User: The target is an HTH marR-type domain-containing protein from the Brucella/Ochrobactrum group.

Target sequence: MTDIDYQVLAEWRYRSRRFMSFSATAAEAEGLPPQQHQALLAIKASGPDKLMTVSTLAERLVVAPHTATELTGRLVAAGLVARVVDLADRRRHTLELTIEAEHILERLSPVHLAEIRELAPKFIDVLIKLNKMANEPE

Starting minibinder: SEAERLRDEAIRLVRREIVVTPDQAEDVATFKTRLVENIEAGNKELARAFLNVAARFLERKGAEENAEALAILREMERRYLQ

Predicted structure:
Amino acid sequence: MTDIDYQVLAEWRYRSRRFMSFSATAAEAEGLPPQQHQALLAIKASGPDKLMTVSTLAERLVVAPHTATELTGRLVAAGLVARVVDLADRRRHTLELTIEAEHILERLSPVHLAEIRELAPKFIDVLIKLNKMANEPE
Amino acid sequence: SEAERLRDEAIRLVRREIVVTPDQAEDVATFKTRLVENIEAGNKELARAFLNVAARFLERKGAEENAEALAILREMERRYLQ
């Protein structure tokens, strides 16, 4: 490990933290805790042809199953998510966004995409430094 | 031109008048920077998106306390970002 290796690791974590902080601040404009925003995005990204269950949500958010269950309950109570009975398996419910949640994502997603585009060169620079170090002679 | 003058006035007012809280100051400054950058570049749709997030944020933090900043943002939206 060199000083440059530590600088790369720290920069990657710093830029990631800055994006997540930006995202949390943007979500606060909608009164939305960051984890709820992340859940809405995960459900939206699953698309109309894929089953989004509470179990899949837990996996996508990297949280314990009981955490995803509690989060889903809060989103339903807030009018942002609906549980829909799967006609092929009535014991299974899928998660769908409400119109209000769709509108929240429409307001938040453009600024998130713009910020990702602003950060992309900085992440690319870090990866280039790593690649140059791997290819240089000892 | 009149459009360029209004744009420059809007940029100046955003930089001066949007108040940040200590615990979120860097993130709010980022929103101000992105708003200014998109106004300068003529990207009205993105500028409106950043303006709307900033306005909603200020409203939730305290609409009365942020009334001047909100009035400036709404005036700029009306005049420049329609």

Model: The structures and binding effects here are computed, not measured, and may be mistaken.

User: The first round changes binder phenylalanine 50 to histidine and phenylalanine 57 to arginine. True or false: the variant and its starting template bind about equally?

Model: False; predicted binding is far worse. Binder Phe50 lies against target Phe22, Val111 and Ala114, and binder Phe57 against target Thr25, Glu28 and Ala29. The variant has no reliable pose. Polar replacements probably suit these largely nonpolar patches poorly, though neither can be blamed alone. The template stays unless a variant beats it.

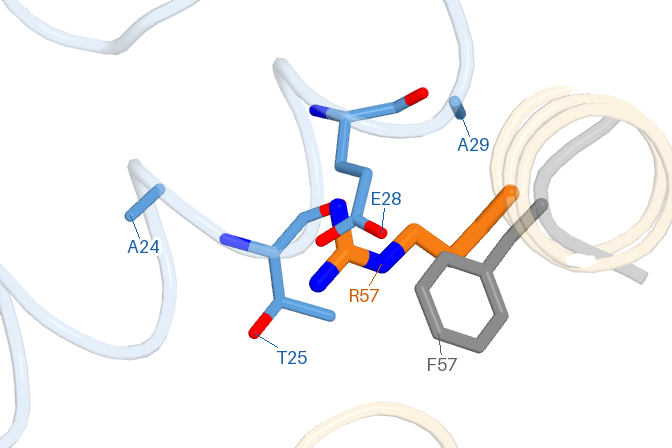
Phenylalanine 57 to arginine, overlaid on the template's pose, with the old side chain gray, the new orange, and target Thr25, Glu28 and Ala29 blue. Each close-up shows one of several predicted models, with close polar atoms joined by dashes; the text follows the consensus of the predictions, so the two can differ.

User: What follows from phenylalanine 50 to methionine with lysine 61 to histidine?

Model: Decline, predicted to be large. The binder gives up the ring beside target Phe22 and the lysine paired with target Glu28, and cannot be placed confidently. Either loss could be responsible.

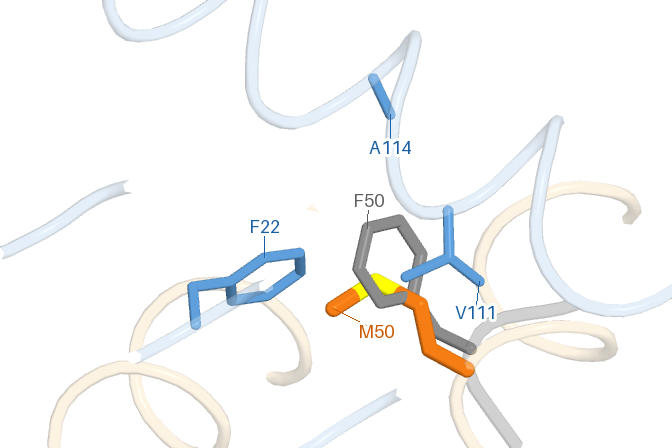
Phenylalanine 50 to methionine, beside target Phe22, Val111 and Ala114.

User: Is the binder improved by aspartate 27 to tryptophan?

Model: It appears not; predicted binding holds level. Binder Asp27 hydrogen-bonds to target Ser21 and Thr25, whereas tryptophan only rests against that threonine. Contacts with target Arg18 and Glu118 also thin out. The ring's packing may offset these losses.

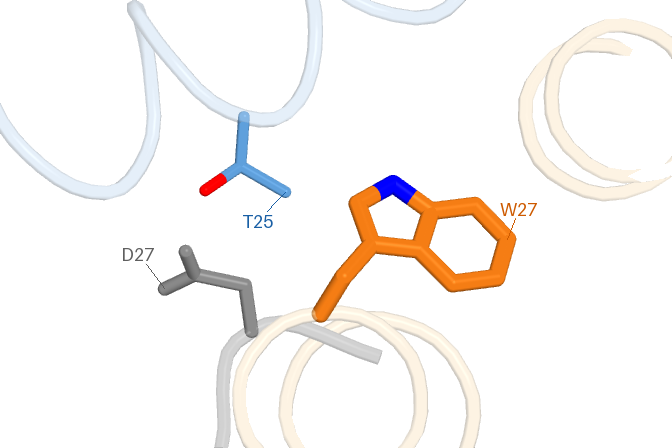
Aspartate 27 to tryptophan, overlaid in the new pose beside target Thr25.

User: Does alanine 10 to methionine weaken or strengthen binding?

Model: It strengthens predicted binding, and this variant becomes the template. Neither residue, in the binder's first helix, steadily touches the target. Binder Asp27 gains contact with target Phe22, suggesting an indirect effect.

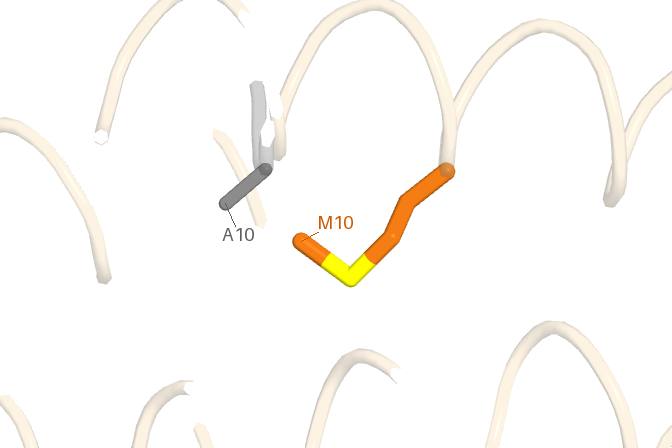
Alanine 10 to methionine, overlaid in the new pose, with no target residue nearby.

User: What do arginine 34 to phenylalanine and arginine 56 to methionine do to the strength of the complex?

Model: They are predicted to weaken it greatly. Binder Arg34 and Arg56 form salt bridges with target Glu115 and Glu30, respectively. Uncharged replacements cannot do that, which may explain why no dependable pose emerges.

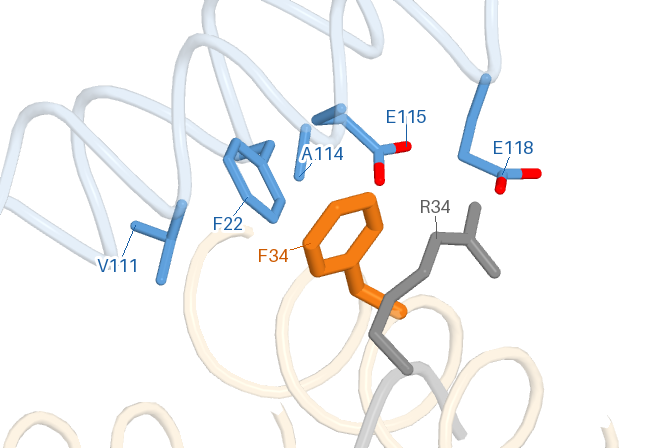
Arginine 34 to phenylalanine, overlaid on the template's pose near target Glu115 and Glu118.

User: True or false: aspartate 23 to glutamate with aspartate 27 to lysine leaves binding about equal?

Model: True, as modelled. Binder position 23 loses only glancing contacts. Binder Lys27 grazes target Thr25 and Glu28, giving up the aspartate's hydrogen bonds and its salt bridge to target Arg18. The contacts do not explain why this costs so little.

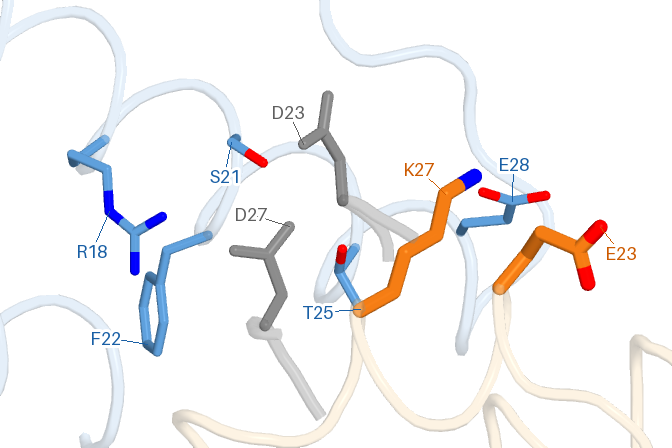
Aspartate 27 to lysine and aspartate 23 to glutamate, near target Arg18, Ser21, Thr25 and Glu28.

User: A verdict on aspartate 23 to glutamate with phenylalanine 31 to tyrosine?

Model: Decline, and a steep one in the prediction, with no trustworthy pose. Binder Phe31 nestles among target Phe22, Thr25 and Ala26, where an added hydroxyl may fit badly. Since the glutamate is tolerated in the previous round, tyrosine is the likelier cause, though it is not isolated.

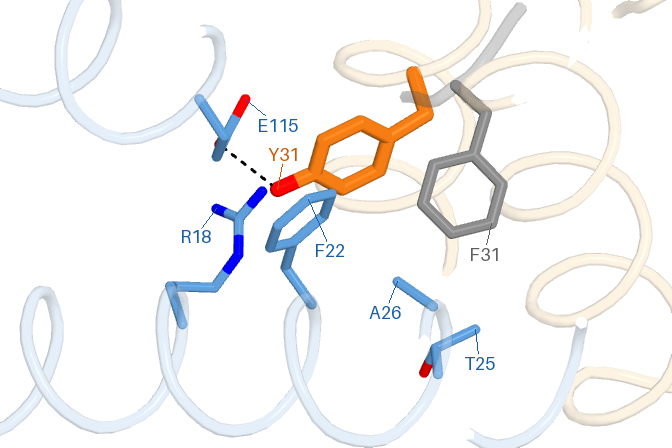
Phenylalanine 31 to tyrosine, beside target Phe22, Thr25 and Ala26.

User: Is the binder improved by valine 19 to asparagine with valine 20 to isoleucine?

Model: It appears so; predicted binding improves, and both substitutions enter the template. These binder loop positions make no lasting target contact before or after. A change in the loop's shape is possible, but the contacts offer no explanation.

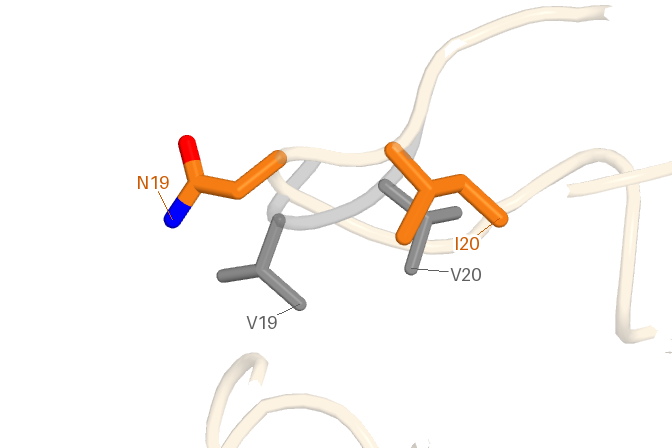
Valine 19 to asparagine and valine 20 to isoleucine, with no target residue nearby.

User: Does isoleucine 18 to threonine weaken or strengthen binding?

Model: It weakens predicted binding sharply. Binder Ile18, in the same loop, has no steady hold on the target, yet the pose becomes uncertain without it. Perhaps its nonpolar bulk supports the binder's own fold.

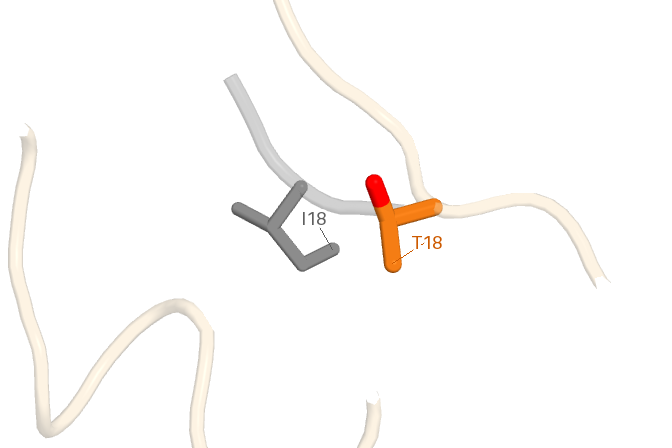
Isoleucine 18 to threonine, overlaid on the template's pose, with no target residue nearby.

User: What does arginine 60 to lysine do to the complex?

Model: It is predicted to weaken it. Binder Arg60 hydrogen-bonds to the backbone of target Glu28 and lies against target Ala29 and Gly31. Lysine keeps the charge but only brushes all three, so arginine's reach and broad hydrogen-bonding tip seem to matter.

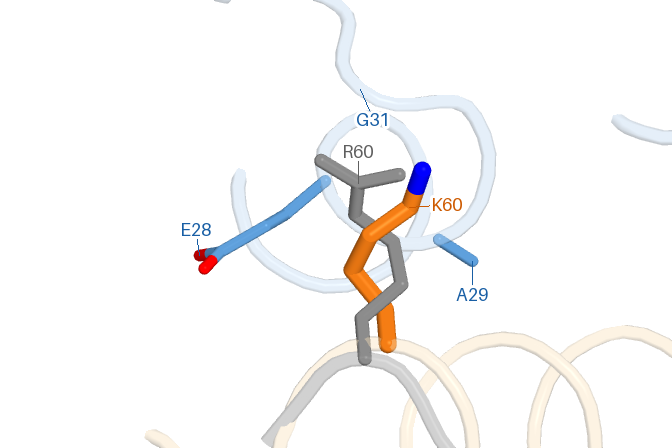
Arginine 60 to lysine, beside target Glu28, Ala29 and Gly31.

User: True or false: with glutamine 24 to phenylalanine and alanine 49 to tyrosine, binding matches the template's?

Model: False; it is computed to be far worse. Binder Tyr49 reaches target Arg107 and Pro110, where alanine hardly meets the surface. But binder Phe24 loses glutamine's hydrogen bond to target Glu28, and binder Glu26 and Asp27 lose their salt bridges to target Arg18. The added bulk may shift the binder.

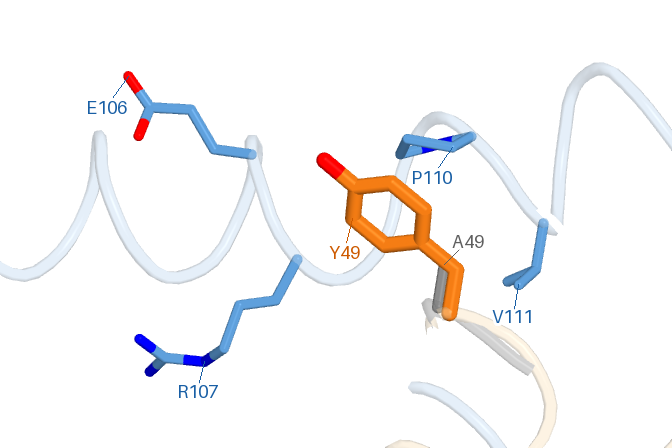
Alanine 49 to tyrosine, beside target Arg107, Pro110 and Val111.

User: A verdict on phenylalanine 31 to methionine with lysine 32 to alanine?

Model: Improvement, predicted to be large, and both join the template. Binder Met31 keeps the ring's contacts with target Phe22, Thr25 and Ala26, while binder position 32 has no steady contact either way. Binder Asp27 gains a hydrogen bond to the backbone of target Phe22, though binder Glu26 loses its salt bridge to target Arg18. Flexible methionine may fit better, or alanine may steady the second helix; their effects cannot be separated.

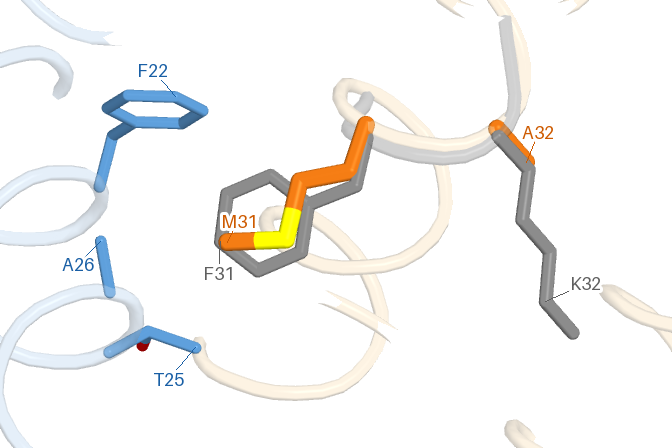
Phenylalanine 31 to methionine and lysine 32 to alanine, with target Phe22, Thr25 and Ala26.

User: Is the binder improved by glutamate 26 to leucine?

Model: It appears not; predicted binding worsens greatly. Binder Glu26 still lies against target Arg18, and leucine leaves no convincing pose. Even without a salt bridge, a negative charge near that arginine may help.

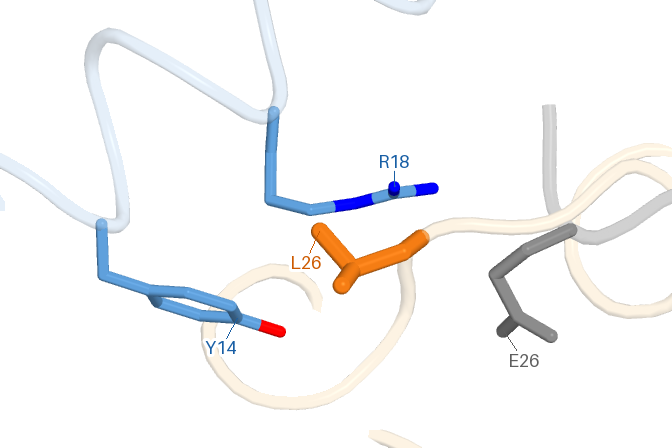
Glutamate 26 to leucine, overlaid on the template's pose near target Tyr14 and Arg18.

User: Do glutamine 24 to phenylalanine and aspartate 27 to serine weaken or strengthen binding?

Model: They weaken modelled binding severely. Binder Phe24 trades a hydrogen bond for packing against target Thr25 and Glu28. Binder Ser27 keeps hydrogen bonds to target Ser21 and Thr25, but binder positions 23, 26 and 27 lose contacts with target Arg18. Both rounds with this phenylalanine fare badly, although neither tests it alone.

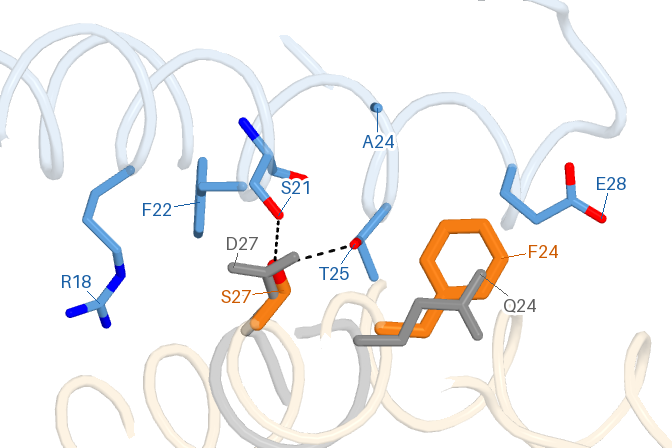
Aspartate 27 to serine and glutamine 24 to phenylalanine, near target Arg18, Ser21, Thr25 and Glu28.

User: What do phenylalanine 50 to tyrosine and valine 53 to methionine do to the complex?

Model: Nothing notable is predicted, so neither is kept. Binder Tyr50 loses target Phe22 but hydrogen-bonds to target Glu115. Binder Met53 adds target Leu108 to valine's contacts, while binder Leu46 leaves target Pro110. Gains and losses plausibly cancel.

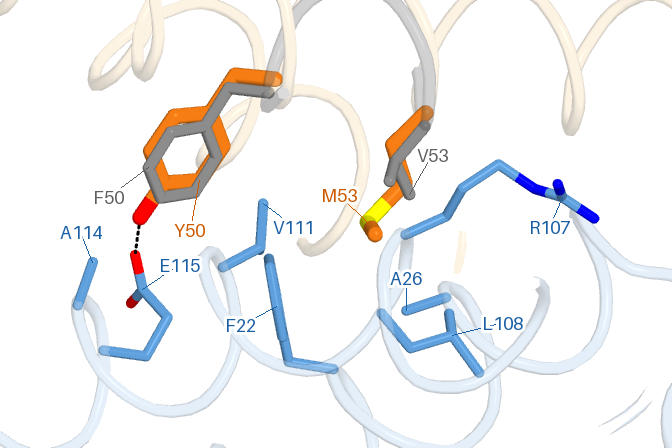
Valine 53 to methionine and phenylalanine 50 to tyrosine, near target Phe22, Leu108, Val111 and Glu115.

User: True or false: valine 53 to arginine with lysine 61 to glutamine leaves binding about equal?

Model: False; expected binding is far worse. Binder Val53 sits against target Ala26 and Val111. Arginine there gains a salt bridge to target Glu30 but approaches the positive target Arg107, while binder Gln61 loses lysine's bridge to target Glu28. Repulsion and the lost pairing could both contribute.

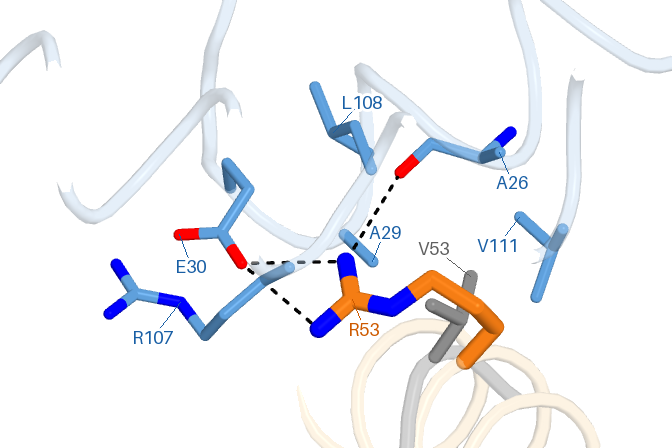
Valine 53 to arginine, near target Ala26, Glu30, Arg107 and Val111.

User: A verdict on aspartate 27 to glycine?

Model: Decline, by prediction. Binder Gly27 only skims target Phe22 and Thr25, losing aspartate's hydrogen bonds and salt bridge. Tryptophan and lysine lack those too and are tolerated in earlier templates, so the missing side chain or a loosened helix may matter more.

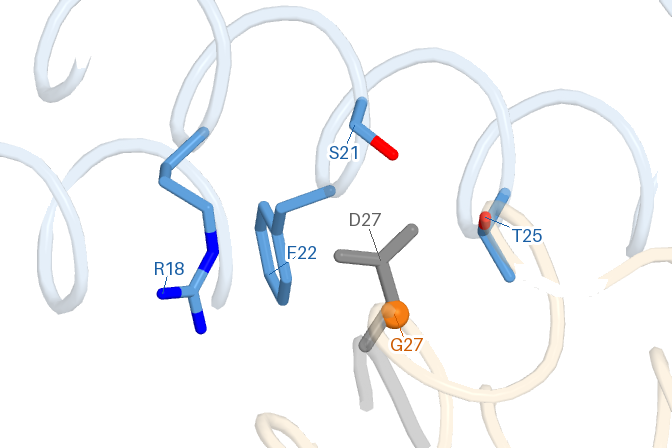
Aspartate 27 to glycine, near target Arg18, Ser21, Phe22 and Thr25.

User: Which design is best overall?

Model: The one combining alanine 10 to methionine, valine 19 to asparagine, valine 20 to isoleucine, phenylalanine 31 to methionine and lysine 32 to alanine. It is predicted to bind far better than the start, with a confidently modelled interface.

Final sequence: SEAERLRDEMIRLVRREINITPDQAEDVATMATRLVENIEAGNKELARAFLNVAARFLERKGAEENAEALAILREMERRYLQ

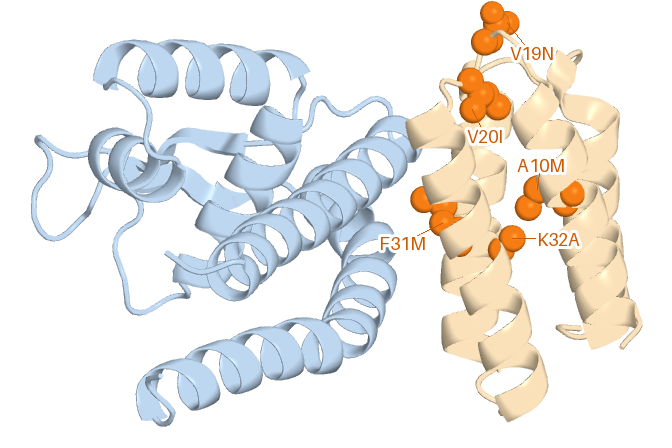
The final complex, with the target pale blue, the binder pale orange and the substituted side chains as orange spheres.

User: What does this target want from a binder?

Model: The predictions favor a nonpolar center on the binder's second and third helices, where binder Met31, Phe50, Val53 and Phe57 cover target Phe22, Thr25, Ala26, Ala29, Val111 and Ala114. Tyrosine at binder position 50 with methionine at 53 is tolerated.

Around that center, they favor complementary polar groups: binder Glu26 beside target Arg18, binder Gln24, Arg60 and Lys61 at target Glu28, and binder Arg34 and Arg56 facing target Glu115 and Glu30. Away from the interface, they favor binder Met10, Ile18 and the Asn19 and Ile20 pair, with Ala32 accompanying Met31.

In the binder, they disfavor threonine at 18, leucine at 26, glycine at 27 and lysine at 60. Paired substitutions also argue, less firmly, against charges in the center, tyrosine at 31, phenylalanine at 24 and removing the positive side chains that meet the target's glutamates.